# Shaping a Minibinder to a Mesorhizobium DUF982 Protein

The target is a DUF982 domain-containing protein from Mesorhizobium. Its binding site is mostly helical, with nonpolar side chains lying among charged ones.

Target sequence: MPHRWFNPPVYVKTERPGLRLGVNRVDAAAEELLKWSNRGPKWRLAAEACLSAMDGKMPGNDFRLLFEAAADEEEMLLPD

The starting design is a helical minibinder of 67 residues: MTEEELEEIEELLEEIEEKLEELGDEADEEMILMLKLTKAFARPSSSYAAVMSYFKDVLKKVEKKMQ

Structure prediction before any mutation:
């Protein structure tokens, strides 16, 4: 499964202020999605895209765009 | 994960799937996606505690909808 990661990483907040997590794998992104609570329209698109990327049906960088939007919706997104 | 931990996860998954069948069309997209993501995340190399936590969250959501 050569397309289950993306670059550059999407940086998201952690429990510790001042620390950020660089997410660059689809499976790591799936775990972040499962932790988030809003689960709004961008979350749903990212969840569907995540499953597609895991099946090799979507390039990782296409998923990255949707994951970034979901992170912004959850107010977890940080600058690169 | 141990063989016993995998068996526990499988039993929980069966319980969730049975309850989703009972809900039928009342099962919303969110709970279906949470289940699918958790199943895709759950590999033998994954943390038992994390996988159990995510499946239990799905079960709680399903049970709340059934009330």
């Amino acid at each position: 499964m050569p397309h289950r990661w993306f670059n550059p990483p999407v940086y998201v907040k952690t429990e510790r202020p001042g620390l950020r997590l660089g997410v660059n794998r689809v499976d790591a992104a799936a775990e972040e999605l499962l932790k988030w609570s809003n689960r709004g329209p961008k979350w749903r698109l990212a969840a569907e895209a995540c499953l597609s990327a895991m099946d090799g049906k979507m390039p990782g960088n296409d998923f990255r765009l949707l994951f970034e939007a979901a992170a912004d919706e959850e107010e977890m997104l940080l600058p690169d | 994960m141990t063989e016993e931990e995998l068996e526990e996860i499988e039993e929980l998954l069966e319980e969730i799937e049975e309850k989703l069948e009972e809900l039928g069309d009342e099962a919303d997209e969110e709970m279906i996606l949470m289940l699918k993501l958790t199943k895709a995340f759950a590999r033998p190399s994954s943390s038992y505690a994390a996988v159990m936590s995510y499946f239990k969250d799905v079960l709680k959501k399903v049970e709340k909808k059934m009330q």

On the target, Ala30, Leu33, Leu34, Trp43, Ala47, Cys50, Leu51 and Met54 supply nonpolar surface, while Asp27, Glu31, Lys35, Arg39, Arg44 and Glu48 supply charge. The binder meets this site with its second and third helices. Each candidate is a single edit to the incumbent, the best design so far. All structures and binding effects described here are computed, not measured.

## The rim and beyond

As a result of A50L, predicted affinity toward the target falls. Binder Ala50, in the third helix, only grazes target Glu31, and leucine does no more. Elsewhere, binder Phe41 gains contact with target Leu34, but binder Tyr54 loses both its hydrogen bond and its packing with Glu31. The added bulk probably disturbs its neighbour a turn away, and alanine stays.

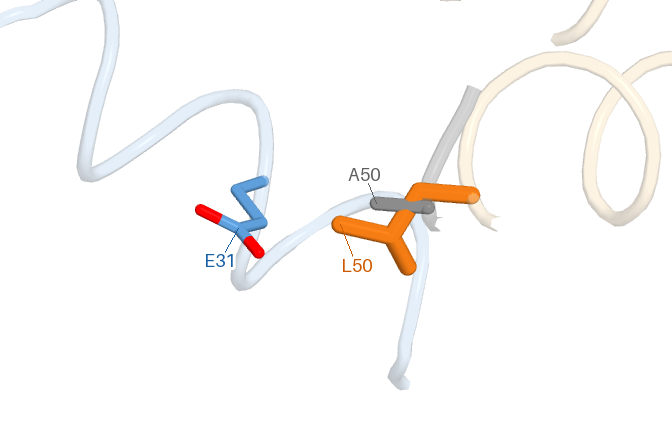
A50L beside target Glu31, with the old side chain gray, the new one orange and the target blue. Here and below, any dashes link polar atoms that lie close in one sampled model; the description keeps to bonds found in a majority of the models.

In this model, E7K appears to leave the binder no better or worse at binding the target. The position lies in the first helix, where neither glutamate nor lysine makes lasting contact with the target, which may explain why reversing the charge matters little. The edit is not kept.

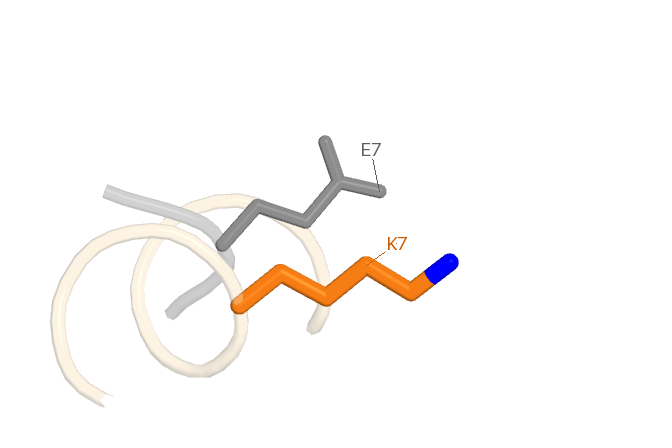
E7K, with no target residue near enough to be drawn.

Against the target, the P44S variant is predicted to perform better than the incumbent. Binder Pro44, in the second helix, has no stable contact, and serine merely brushes target Asp27. Further along the helix, however, binder Leu37 exchanges target Ala47 for target Ala30 and Leu33. Proline constrains the backbone and lacks an amide hydrogen, so replacing it may let the helix settle more favorably into the site. This candidate becomes the incumbent.

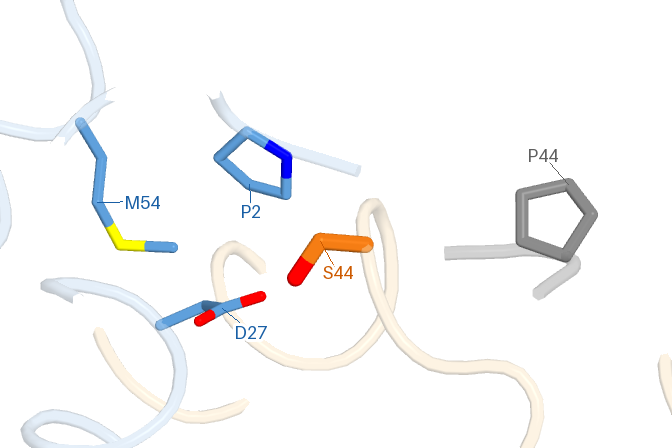
P44S near target Pro2, Asp27 and Met54, with the old binder laid onto the new pose.

## The nonpolar face of the second helix

According to the prediction, the L37F variant binds the target far worse than the incumbent. Binder Leu37 nestles among target Ala30, Leu33, Leu34, Cys50 and Leu51. Phenylalanine gives up Leu51 and reaches target Trp43 and Ala47, and the binder shifts. Binder Glu30 loses its salt bridge to target Arg39, and binder Leu33 parts from Trp43. The ring seems too large for the pocket, and new contacts by binder Glu30 and Phe41 do not compensate. Leucine stays.

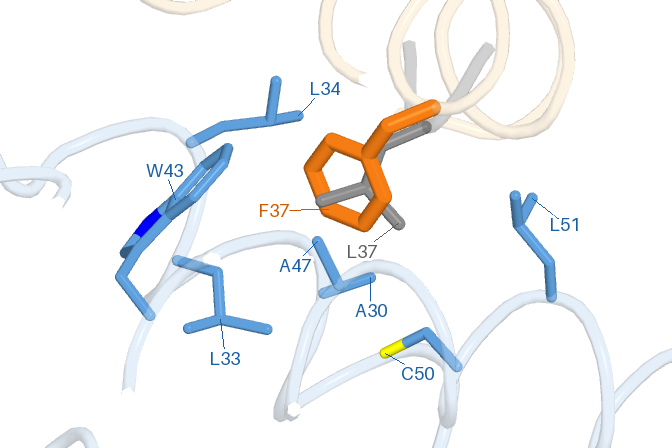
L37F among target Ala30, Leu33, Leu34, Trp43, Ala47, Cys50 and Leu51.

As a result of L33I, modelled affinity declines. Either side chain at binder position 33 rests against target Trp43, Arg44 and Glu48, but binder Leu37 slips back to target Ala47, away from target Ala30 and Leu33. Isoleucine branches closer to the backbone and may alter how the helix sits, undoing the packing that came with Ser44. The edit is dropped.

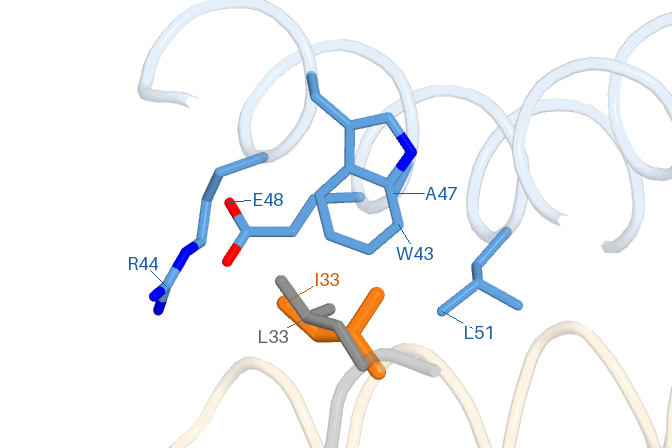
L33I beside target Trp43, Arg44, Ala47, Glu48 and Leu51.

In this model, F41L appears to leave the binder worse at binding the target. Binder Phe41 lies against target Glu31 and Leu34. Leucine keeps Glu31 but trades Leu34 for target Asp27 and Ala30. Although binder Met34 picks up target Leu34, binder Leu37 again withdraws from target Ala30 and Leu33. The broad aromatic ring may help seat the helix, and it is retained.

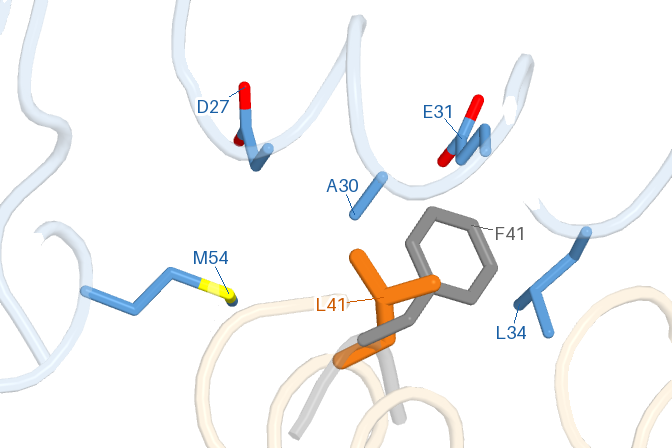
F41L near target Asp27, Ala30, Glu31, Leu34 and Met54.

Against the target, the L37E variant is predicted to perform far worse than the incumbent. Where leucine sits within the target's nonpolar pocket, the glutamate candidate has no reliable bound arrangement, so its contacts cannot be read. The likely cause is the cost of stripping water from a carboxylate to bury it among nonpolar groups. The incumbent stands.

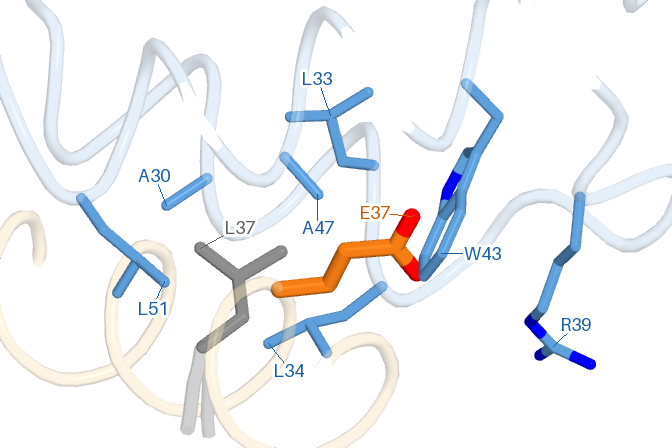
L37E laid onto the earlier design's pose, among target residues including Ala30, Leu33, Leu34 and Leu51.

According to the prediction, the L37Y variant binds far worse than the incumbent. This candidate also cannot be placed with confidence. Tyrosine presumably brings the same excess bulk as phenylalanine into leucine's pocket, along with a hydroxyl that needs a polar partner. It is discarded.

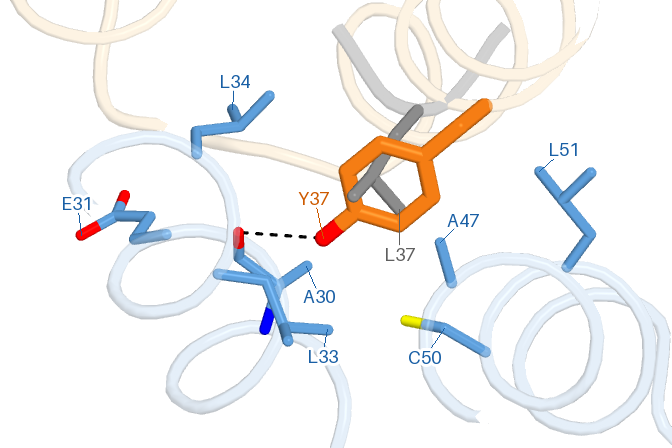
L37Y with target Ala30, Glu31, Leu33, Leu34, Ala47, Cys50 and Leu51.

As a result of M34L, predicted affinity is neither gained nor lost. Methionine and leucine at binder position 34 both lean on target Arg39 and Trp43, so one nonpolar side chain seems to stand in for the other. Binder Glu30 adds a salt bridge to target Arg44 without evident net benefit. Methionine remains.

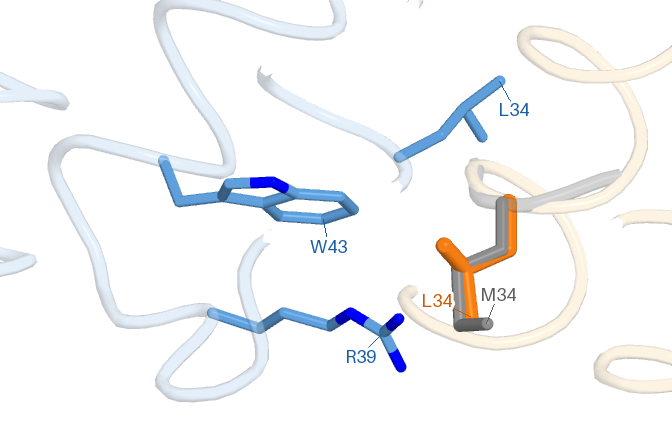
M34L beside target Leu34, Arg39 and Trp43.

In this model, L37M appears to weaken binding. Methionine keeps leucine's contacts with target Ala30, Leu33, Leu34 and Leu51, but exchanges target Cys50 for Ala47. Being nonpolar and flexible, it probably adapts better than a ring or a charge, yet fills the pocket less snugly than branched leucine. The incumbent keeps Leu37.

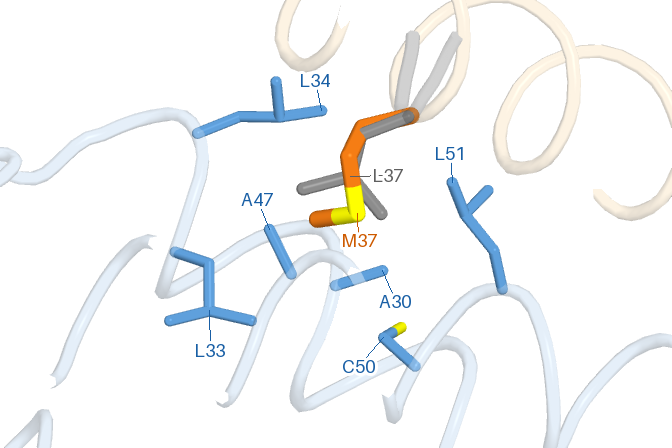
L37M among target Ala30, Leu33, Leu34, Ala47, Cys50 and Leu51.

## Around the pocket, where packing meets charge

Against the target, the Y54F variant is predicted to outperform the incumbent. Binder Tyr54, in the third helix, lies against target Glu31, Leu34 and Lys35 and forms a hydrogen bond with Glu31. Phenylalanine preserves the packing without the bond, while binder Leu37 adds target Ala47 to its existing contacts. The hydroxyl may cost more in lost hydration than its bond repays, or may hold the binder in a less favorable position. The new incumbent is P44S/Y54F.

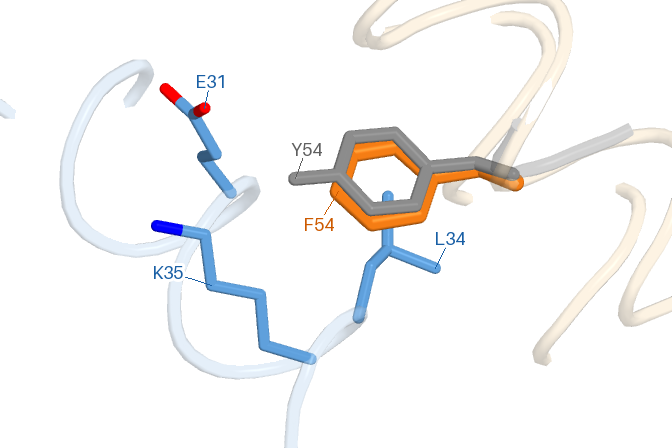
Y54F beside target Glu31, Leu34 and Lys35.

According to the prediction, the M34A variant binds about as well as the incumbent. Methionine's packing against target Arg39 and Trp43 dwindles to glancing contact with these residues and target Leu34, while binder Glu30 comes to rest on Trp43. Together with the leucine result, this suggests that binder position 34 contributes little, or that a neighbour can cover for it. The edit is not carried forward.

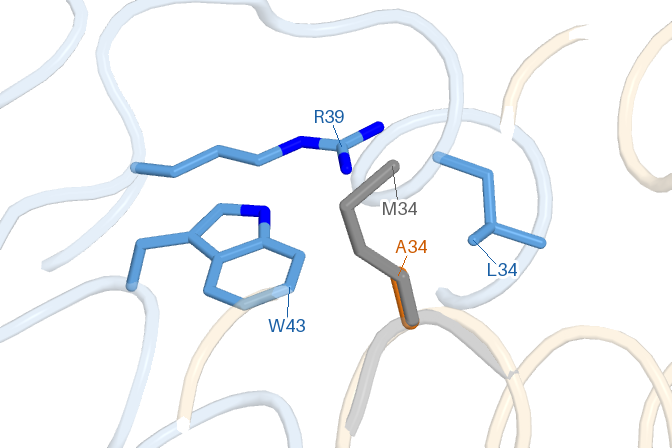
M34A beside target Leu34, Arg39 and Trp43.

As a result of E29K, computed affinity is essentially unchanged. Binder Glu29, in the second helix, sits near the similarly negative target Glu48. Lysine removes that apparent repulsion but finds no lasting partner. Water probably screens the charges here, and the incumbent keeps glutamate.

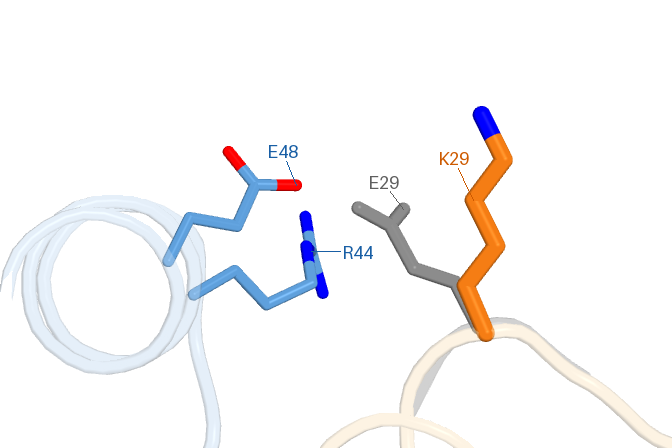
E29K near target Arg44 and Glu48.

In this model, F54W appears to leave the binder far worse at binding the target. Tryptophan still meets target Leu34 and Lys35 but loses phenylalanine's contact with target Glu31. The larger ring may fit this surface poorly, although the contacts alone do not explain so large a decline. Phenylalanine stays.

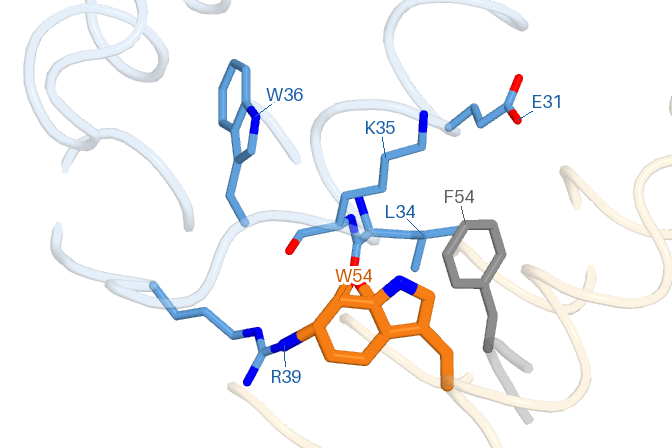
F54W near target Glu31, Leu34, Lys35, Trp36 and Arg39.

Against the target, the K36R variant is expected to perform on par with the incumbent. At this second-helix position, lysine and arginine both lie against target Leu51. The contact probably uses the hydrocarbon stretch that they share, leaving the form of the charged tip unimportant. Lysine is retained.

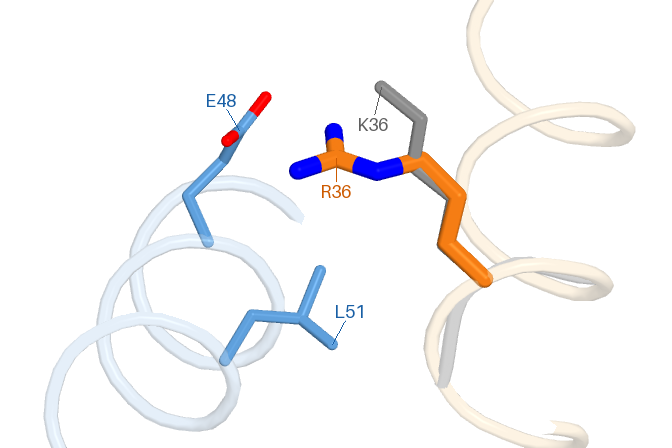
K36R beside target Glu48 and Leu51.

According to the prediction, the F41Y variant binds much like the incumbent. Tyrosine maintains the ring's packing against target Glu31 and Leu34 and adds a hydrogen bond to Glu31. That bond may simply replace bonds to water, leaving the ring as the useful feature. The edit is not adopted.

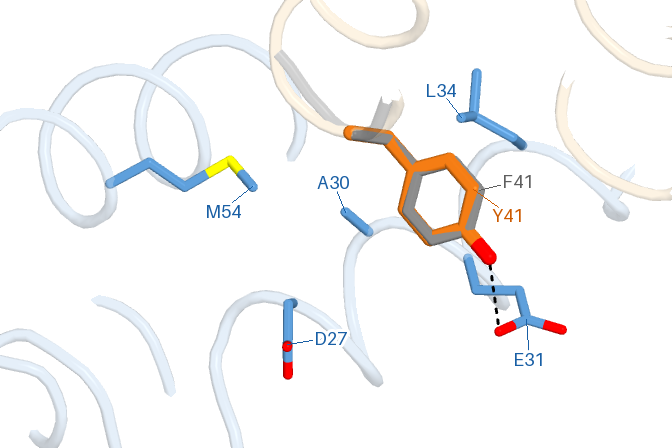
F41Y near target Asp27, Ala30, Glu31, Leu34 and Met54.

## The interface as a whole

The best design is P44S/Y54F, which has a confidently modelled interface and is predicted to bind far better than the starting design.

Final sequence: MTEEELEEIEELLEEIEEKLEELGDEADEEMILMLKLTKAFARSSSSYAAVMSFFKDVLKKVEKKMQ

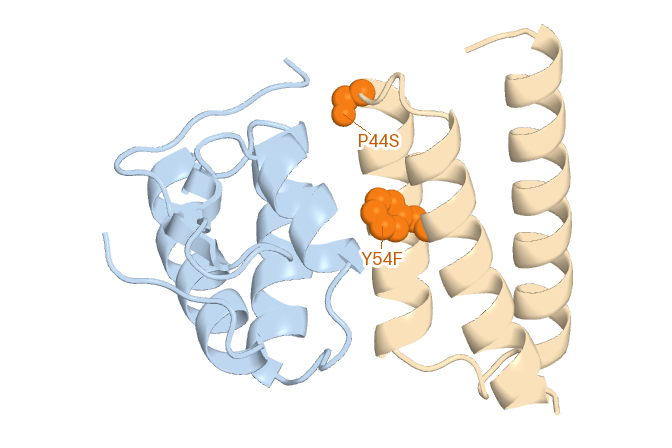
The final complex, with the target pale blue, the binder pale orange and the side chains changed by P44S/Y54F as orange spheres.

The predictions favor an interface centred on binder Leu37, seated among target Ala30, Leu33, Leu34, Ala47, Cys50 and Leu51. Around it, they favor leucine at binder position 33, phenylalanine or tyrosine at 41, and phenylalanine at 54, with both rings against target Glu31 and Leu34. Serine is preferred to proline at binder position 44, and alanine to leucine at 50, apparently through their effects on other contacts. Binder positions 29, 34 and 36 tolerate the substitutions tried.

The changes most strongly disfavored are an aromatic ring or a negative charge at binder position 37 and tryptophan at 54, followed by methionine at 37, isoleucine at 33 and leucine at 41 or 50. Tyrosine hydrogen bonds to target Glu31 bring no predicted advantage. In these models, the target chiefly rewards nonpolar side chains whose size and shape match its surface.